# Fitting a minibinder to an FHA domain-containing protein

An oily protein surface poses an awkward chemical problem. Burying it is favorable, but hydrocarbon offers little of the directional guidance that hydrogen bonds provide. Our target, an FHA domain-containing protein from a Bacillota bacterium, presents such a site: a helix rich in leucine and phenylalanine beside largely nonpolar strands and loops.

The target sequence: MGRLLWWLVQIGFLGLLFRFLREVIQCFRLQPGQNLQEPAAYVVPLPPLAGAKPLPAVLVADEVRLGRDPGNDLVLDDPFVSAEHARVYRQGEEFWLEDLGSTNSTYLNGELVSGPQKLTEVAVISVGNAVVVFHTSPNSPERKG

The starting binder, a helical design of 76 residues: SRLRYLRRRFRRLRREAEGFGSFNTRVSTRVLQYYLDRAVEEPPEDERLERRLARPLERFLDFFEAYLEAERRAAA

This is the structural model for those sequences.
Amino acid sequence: MGRLLWWLVQIGFLGLLFRFLREVIQCFRLQPGQNLQEPAAYVVPLPPLAGAKPLPAVLVADEVRLGRDPGNDLVLDDPFVSAEHARVYRQGEEFWLEDLGSTNSTYLNGELVSGPQKLTEVAVISVGNAVVVFHTSPNSPERKG
Amino acid sequence: SRLRYLRRRFRRLRREAEGFGSFNTRVSTRVLQYYLDRAVEEPPEDERLERRLARPLERFLDFFEAYLEAERRAAA
């Protein structure tokens, strides 16, 4: 019985988190001059220390490779991140996440990734001890304002 | 500002939640902290953001604090 209550709290917490992420996404303007006919998507790495300077978002054009090796598109300097850890990639209008055989696993919204997973509008991705947020941009007709 | 106060309250509650084994909770609070820090450090031009975020955040913190208190009582 206590375990069920705990799961309900976790679900409620996630719901509130996603509500907050939706509100906050509207605060972060797309870069001026971007006018995409297709949905834009970004991966945003969280800095390892609280209060540290925000890291730049990375646009998901065809794919973003995540890993410790400098050859990745998003380089995660973290000892629990594999050289080639995971990738976020586009297939048509959809975006997907795949683990590339990592040592310490990839998690999508707290669930282990064992094969390709389709991404929703907002997703929290754990890559070893690193955390990356995936989101699509809503279209904003006033972006150039 | 109200968001600065709520950020302090959230940081305290997050420290009190340290030791809970839920991977999902730890990641979720880390993400929330990141975006709350950005809202405080880089406030957007839209002043309505503070009004739209502050009340839901306060309700969440009330809920989170009640959850933590219930956990302490169950462990006693």
């Amino acid at each position: 019985m206590g375990r069920l209550l705990w799961w309900l709290v976790q679900i409620g917490f996630l719901g509130l988190l996603f509500r907050f992420l939706r509100e906050v996404i509207q605060c972060f303007r797309l870069q001026p001059g971007q006018n995409l006919q297709e949905p834009a998507a970004y991966v945003v790495p969280l800095p390892p220390l609280a209060g540290a300077k925000p890291l730049p978002a990375v646009l998901v054009a065809d794919e973003v490779r995540l890993g410790r090796d400098p050859g990745n598109d998003l380089v995660l300097d973290d000892p629990f991140v594999s050289a080639e850890h995971a990738r976020v990639y586009r297939q048509g209008e959809e975006f997907w996440l795949e683990d590339l055989g990592s040592t310490n696993s990839t998690y999508l919204n707290g669930e282990l990734v064992s094969g390709p997973q389709k991404l929703t509008e907002v997703a929290v991705i754990s890559v070893g001890n690193a955390v990356v947020v995936f989101h699509t941009s809503p279209n904003s007709p006033e972006r150039k304002g | 500002s109200r968001l600065r106060y709520l950020r302090r309250r959230f940081r305290r509650l997050r420290r009190e939640a340290e030791g809970f084994g839920s991977f999902n909770t730890r990641v979720s609070t880390r993400v929330l902290q990141y975006y709350l820090d950005r809202a405080v450090e880089e406030p957007p031009e839209d002043e309505r953001l503070e009004r739209r975020l502050a009340r839901p955040l306060e309700r969440f913190l009330d809920f989170f604090e009640a959850y933590l208190e219930a956990e302490r009582r169950a462990a006693a």

Each variant edits the binder and is compared with the parent, the best design so far. All structures and binding effects here are computed, not measured.

## S22Q and Y34L

What happens with a longer polar group at 22 and leucine at 34? Ser22, in a binder loop, hydrogen-bonds to target Gln10. Tyr34, on helix 2, rests against target Leu46, Pro47 and Pro54.

Result: Predicted affinity decreases, and the parent stays. No reliable binding arrangement emerges. Losing the ring or disturbing the hydrogen bond could be responsible.

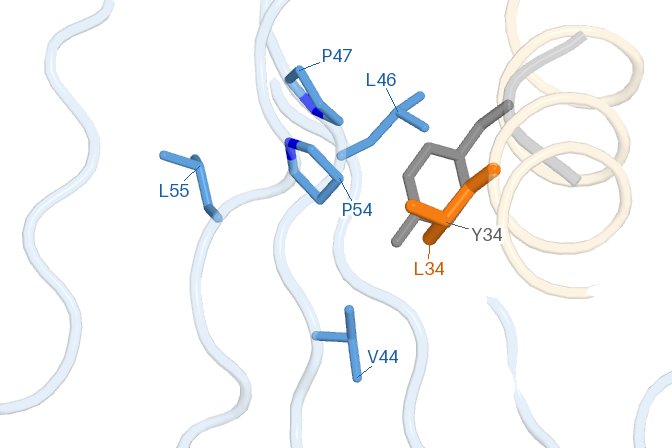
Y34L near target Leu46, Pro47 and Pro54, with the old side chain gray, the new one orange and target residues blue. Throughout, dashed lines are the polar contacts of just the one model drawn; a bond that most other predictions lack is treated as absent in the text.

## L32K and E45D

How do lysine at 32 and aspartate at 45 fare? Leu32, on helix 2, meets target Leu17 and Phe20, while the binder's loop residue Glu45 has no lasting contact.

Result: This variant is expected to be a weaker binder and is dropped. Its placement is uncertain, plausibly because lysine brings a charge onto an oily surface.

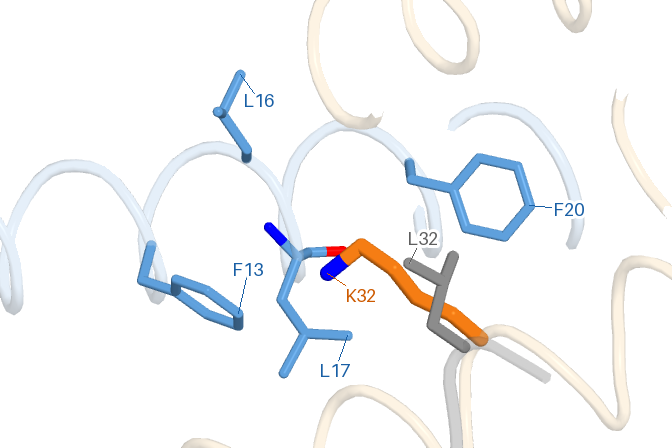
L32K beside target Leu17 and Phe20.

## F23W and L57I

What do a larger ring at 23 and different branching at 57 do? Phe23, on helix 2, touches target Tyr107 and Gly110. Leu57, on helix 3, touches target Phe20.

Result: The modelled interaction gets stronger, and both edits carry forward. Trp23 lies against target Asn109, Gly110 and Ser126 and hydrogen-bonds to that serine, while Ile57 keeps leucine's partner. Tryptophan's ring NH, which phenylalanine lacks, is a plausible contributor, though neither edit is tested alone.

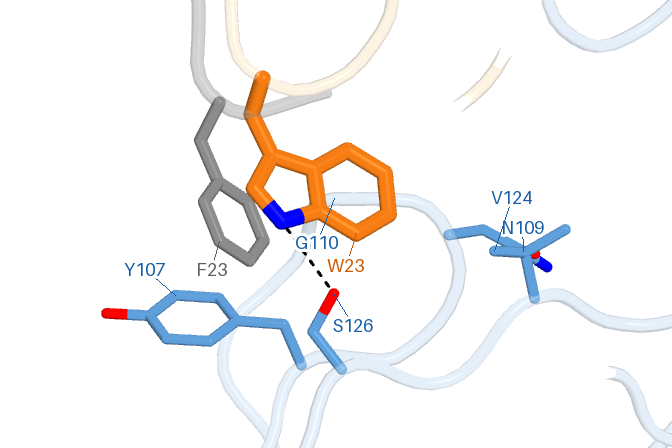
F23W among target Tyr107, Asn109, Gly110 and Ser126.

## S28D and V31L

How does helix 2 respond to an acid at 28 and extra bulk at 31? Binder Ser28 grazes target Phe13, Leu14 and Leu17, and Val31 nestles among target Leu17, Leu21, Leu46 and Val133.

Result: A large predicted loss leaves the parent in place. The variant finds no convincing fit. Aspartate may resist giving up its water, and leucine may crowd the space that valine fills.

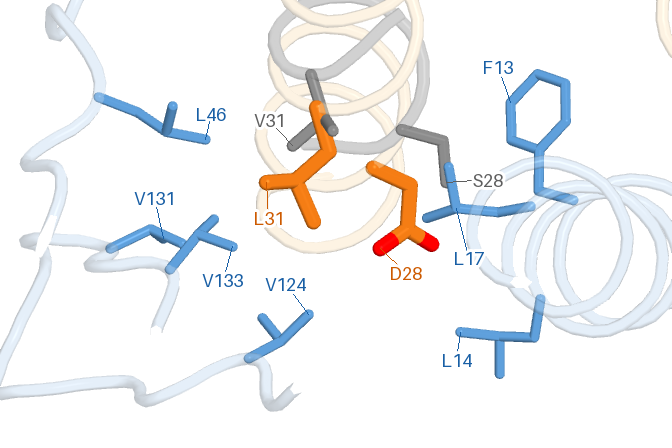
S28D and V31L with target Phe13, Leu17, Leu46 and Val133.

## S28A

What if position 28 simply loses its hydroxyl? The parent's serine only brushes target Phe13, Leu14 and Leu17.

Result: Predicted affinity decreases, so serine stays. Ala28 contacts target Leu17, and binder Tyr67 gains a hydrogen bond to target Gln10. However, binder Asn24, Val31 and Tyr35 lose touch with target Gln10, Leu17 and Phe20, respectively. Those losses may outweigh the local gain.

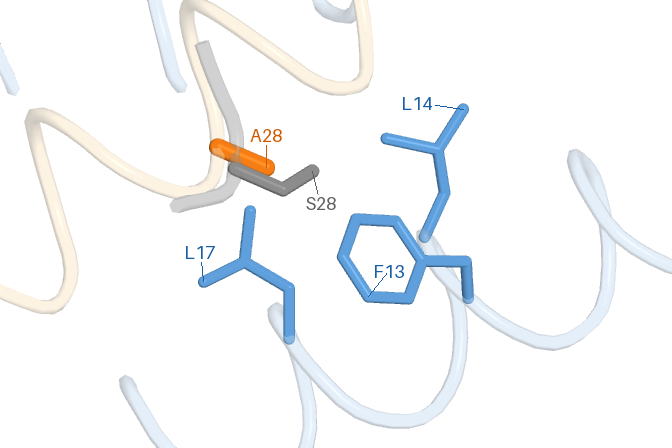
S28A facing target Phe13, Leu14 and Leu17.

## E45D and Y67F

What follows from shortening Glu45 and removing the hydroxyl of Tyr67? The loop glutamate has no regular partner, while the tyrosine, on helix 3, leans on target Val9 and Phe13.

Result: Predicted affinity is about the same, and the parent is kept. Phe67 preserves those contacts and reaches target Met1, suggesting that the ring suffices. Asp45 remains unengaged, which also points toward lysine as the trouble in the earlier L32K pairing.

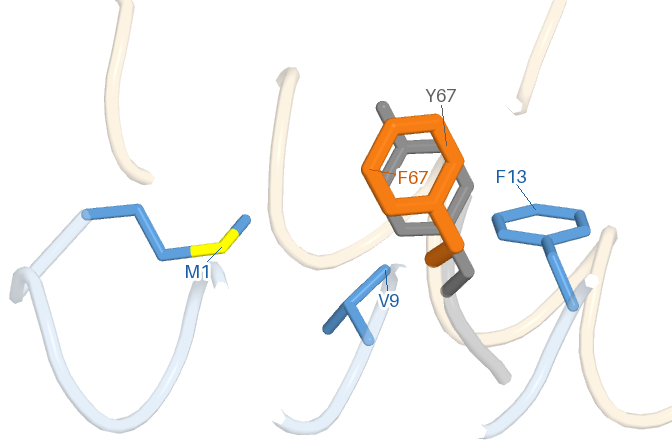
Y67F with target Met1, Val9 and Phe13.

## S28Q and Y35H

How do glutamine at 28 and histidine at 35 affect helix 2? Binder Ser28 skims target Phe13, Leu14 and Leu17, and Tyr35 covers target Phe20, Leu21 and Val24.

Result: The modelled interaction gets much weaker, and neither edit is kept. With no dependable bound structure, the cause is uncertain. Glutamine may be too bulky, and histidine's smaller, more polar ring may cover the oily patch poorly.

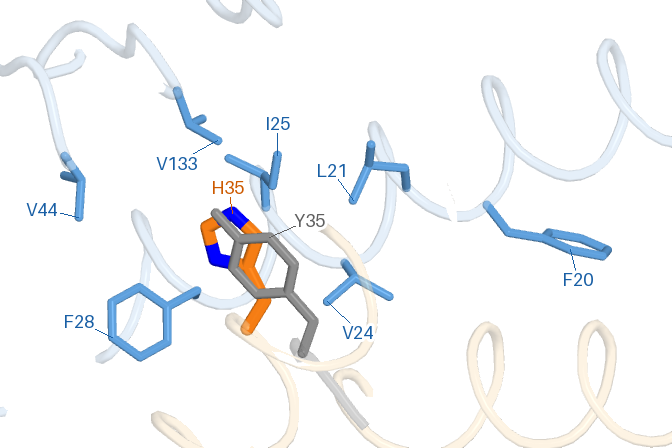
Y35H near target Phe20, Leu21, Val24 and Phe28.

## R14E and Q33R

What comes of reversing a charge on helix 1 and adding one on helix 2? Neither Arg14 nor Gln33 of the binder consistently touches the target.

Result: A predicted gain makes this the new parent. Arg33 reaches target Ala50, while Glu14 stays out of contact. Binder Trp23 picks up target Tyr107, and binder Arg38 leaves target Pro54. Arginine's length may extend the interface along the target loop, though a contribution from Glu14 cannot be excluded.

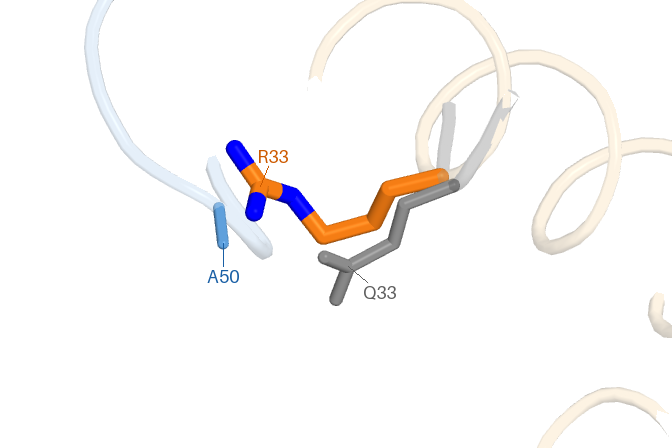
Q33R beside target Ala50.

## V31E and E42T

What if position 31 gains an acid and loop position 42 loses one? Binder Val31 sits among target Leu17, Leu21, Leu46 and Val133, whereas binder Glu42 has no stable contact.

Result: The variant is expected to be a much weaker binder and is discarded. It cannot be placed with confidence. The likely cost is burying a carboxylate among hydrocarbons that cannot replace its bonds to water.

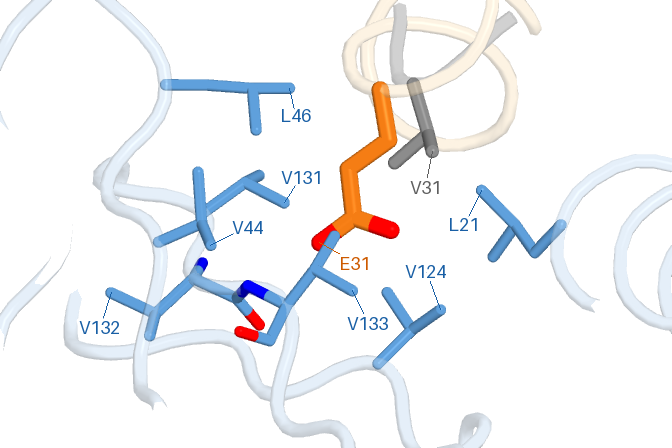
V31E, laid onto the earlier design's pose, near target Leu21, Leu46 and Val133.

## R52K and F64L

How does helix 3 take two conservative swaps? Binder Arg52 forms a salt bridge with target Glu23 and a hydrogen bond with target Gln26. Binder Phe64 meets target Phe13.

Result: The modelled interaction gets weaker, so the parent stands. Lys52 only grazes arginine's partners, while Leu64 still touches target Phe13. Lysine may be unable to span both partners as arginine's broad tip does, although the missing ring could also matter.

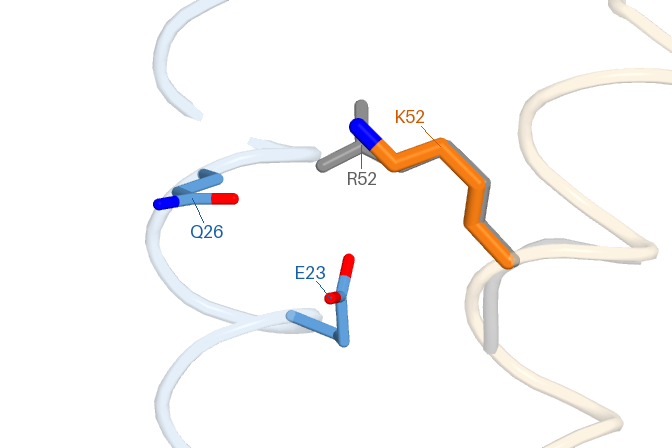
R52K opposite target Glu23 and Gln26.

## N24P and S28A

What does alanine at 28 do alongside proline at 24? In this parent, Asn24 touches target Gln10, and binder Ser28 touches target Phe13.

Result: Predicted affinity increases, and both edits are adopted. Pro24 contacts target Gln10, Phe13 and Leu14, and Ala28 keeps serine's partner. Nearby packing rearranges, and binder Ser22 loses its hydrogen bond. Proline often suits a helix's first turn and may add useful nonpolar surface here. Since S28A alone gives a predicted loss in an earlier parent, alanine may depend on its neighbors or simply be carried along.

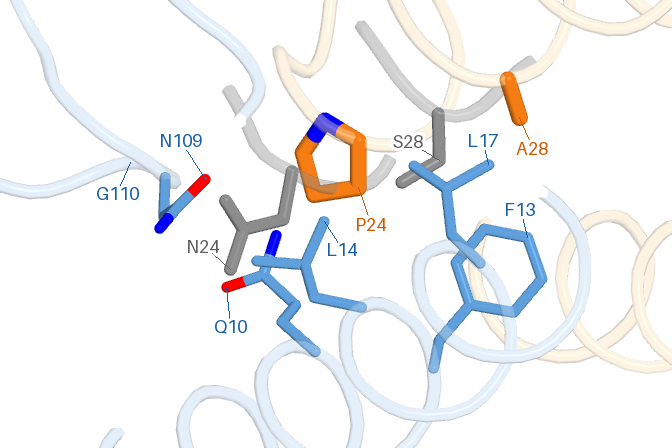
N24P and S28A with target Gln10, Phe13 and Leu14.

## R38L and R59E

What happens when two binder arginines are replaced? Arg38, on helix 2, lies against target Phe28. Arg59, on helix 3, pairs with target Glu23 but sits near the like charge of target Arg19.

Result: Predicted affinity decreases sharply, and the parent remains. Glu59 forms a salt bridge with target Arg19, but Leu38 scarcely reaches target Phe28, and packing changes along helix 2. The new charge pair apparently cannot make up for what is lost.

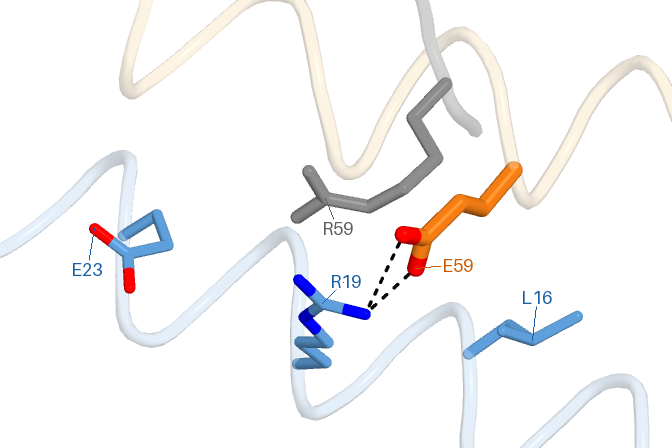
R59E near target Arg19 and Glu23.

## P56A

What does swapping proline for alanine inside helix 3 do? Binder Pro56 rests against target Glu23.

Result: This variant is expected to be a stronger binder and becomes the parent. Ala56 keeps the same contact. Among other shifts, binder Arg52 gains a salt bridge with target Glu23, and binder Leu49 reaches target Leu30. Alanine restores a backbone NH, so a more regular helix may position these neighbors better.

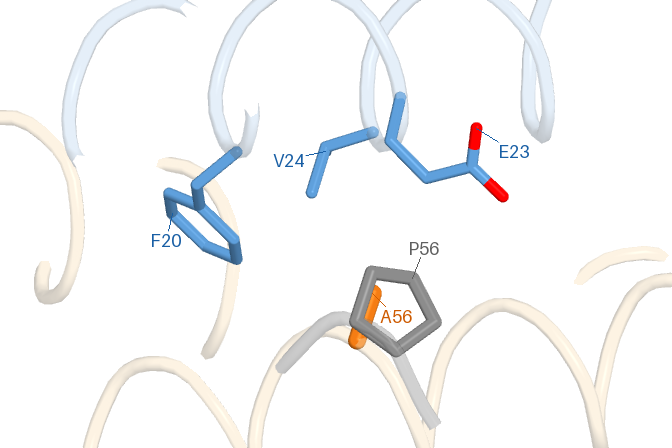
P56A beside target Phe20, Glu23 and Val24.

## Y34D and Y67L

How do aspartate and leucine compare with two binder tyrosines? Tyr34 touches target Val44 and Leu46. Tyr67 lies among target Trp6, Val9, Gln10 and Phe13, hydrogen-bonding to the glutamine.

Result: The predicted loss is large, and the variant is set aside. The binder shifts position: Asp34 meets target Pro138, Leu67 retains only target Phe13, and binder Trp23 leaves its site. One or both tyrosine rings probably help hold the binder in register.

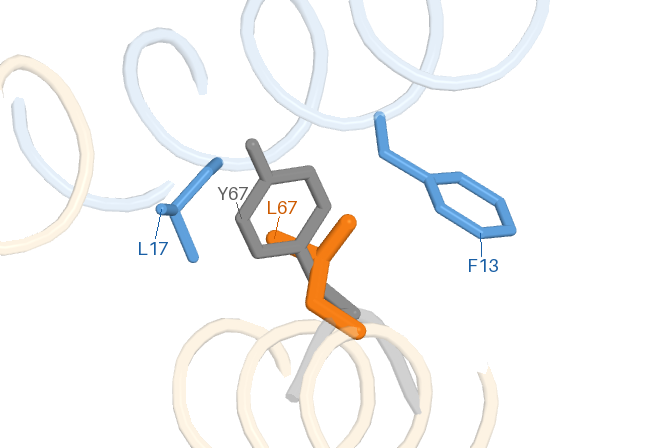
Y67L near target Phe13 and Leu17, with the old binder laid onto the new pose.

## L49I and Y67F

What do isoleucine at 49 and phenylalanine at 67 change on helix 3? Binder Leu49 touches target Leu30. Binder Tyr67 contacts target Trp6, Val9 and Phe13 and hydrogen-bonds to target Gln10.

Result: The modelled interaction holds roughly steady, and the parent is retained. Ile49 adds target Cys27, while Phe67 keeps the packing without the hydrogen bond. Again, the ring seems more important than its hydroxyl.

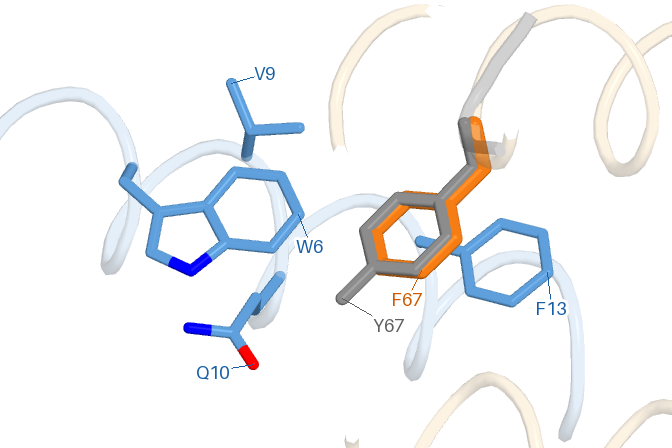
Y67F among target Trp6, Val9, Gln10 and Phe13.

## R48E and L49I

What if that isoleucine comes with a charge reversal next door? Binder Arg48 has no persistent target contact, and Leu49 meets target Leu30.

Result: Predicted affinity is essentially unchanged, so neither edit carries forward. Glu48 stays unengaged, and Ile49 touches target Cys27 and Leu30. An added contact need not bring a predicted gain.

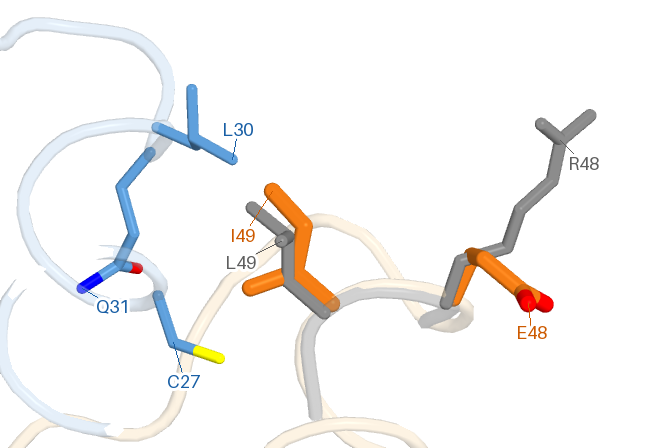
R48E and L49I near target Cys27, Leu30 and Gln31.

## The final design

The best design overall is the parent established by P56A: SRLRYLRRRFRRLEREAEGFGSWPTRVATRVLRYYLDRAVEEPPEDERLERRLARAIERFLDFFEAYLEAERRAAA

It carries R14E, F23W, N24P, S28A, Q33R, P56A and L57I. Its interface is confidently modelled, and it is expected to be a much stronger binder than the starting design.

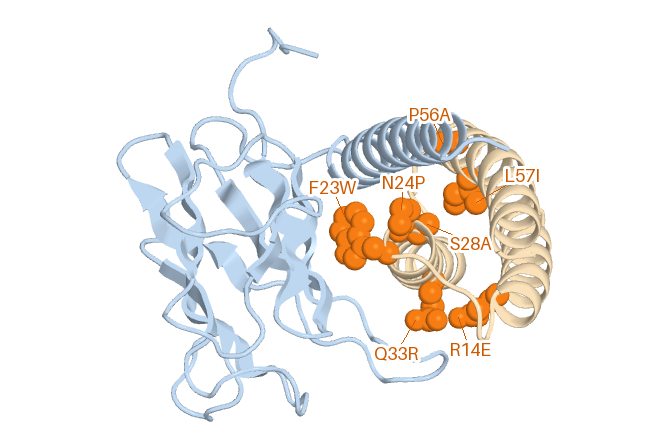
The final complex, with the target pale blue, the binder pale orange and side chains that differ from the start as orange spheres.

## What this target wants from a binder

The predictions favor a nonpolar face across binder helices 2 and 3. Val31, Leu32, Tyr35, Ile57 and Phe60 cover the target helix around its Leu17, Phe20 and Leu21. Position 31 appears to want a compact hydrophobic side chain, position 28 a small one, and positions 34, 35 and 67 aromatic rings, although most of this evidence comes from paired edits.

Around that core, the favored design uses long side chains that both pack and hydrogen-bond. Binder Trp23 reaches target Ser126, binder Arg30 and Arg33 bond to the backbone of target loops, and binder Arg52 engages target Glu23 and Gln26. Proline appears to suit position 24, near a helix start, while alanine is preferred within the helix at 56.

The predictions argue against placing charges at binder positions 28, 31, 32 or 34, giving up the large aromatic side chains, or replacing binder Arg38 and Arg59 together.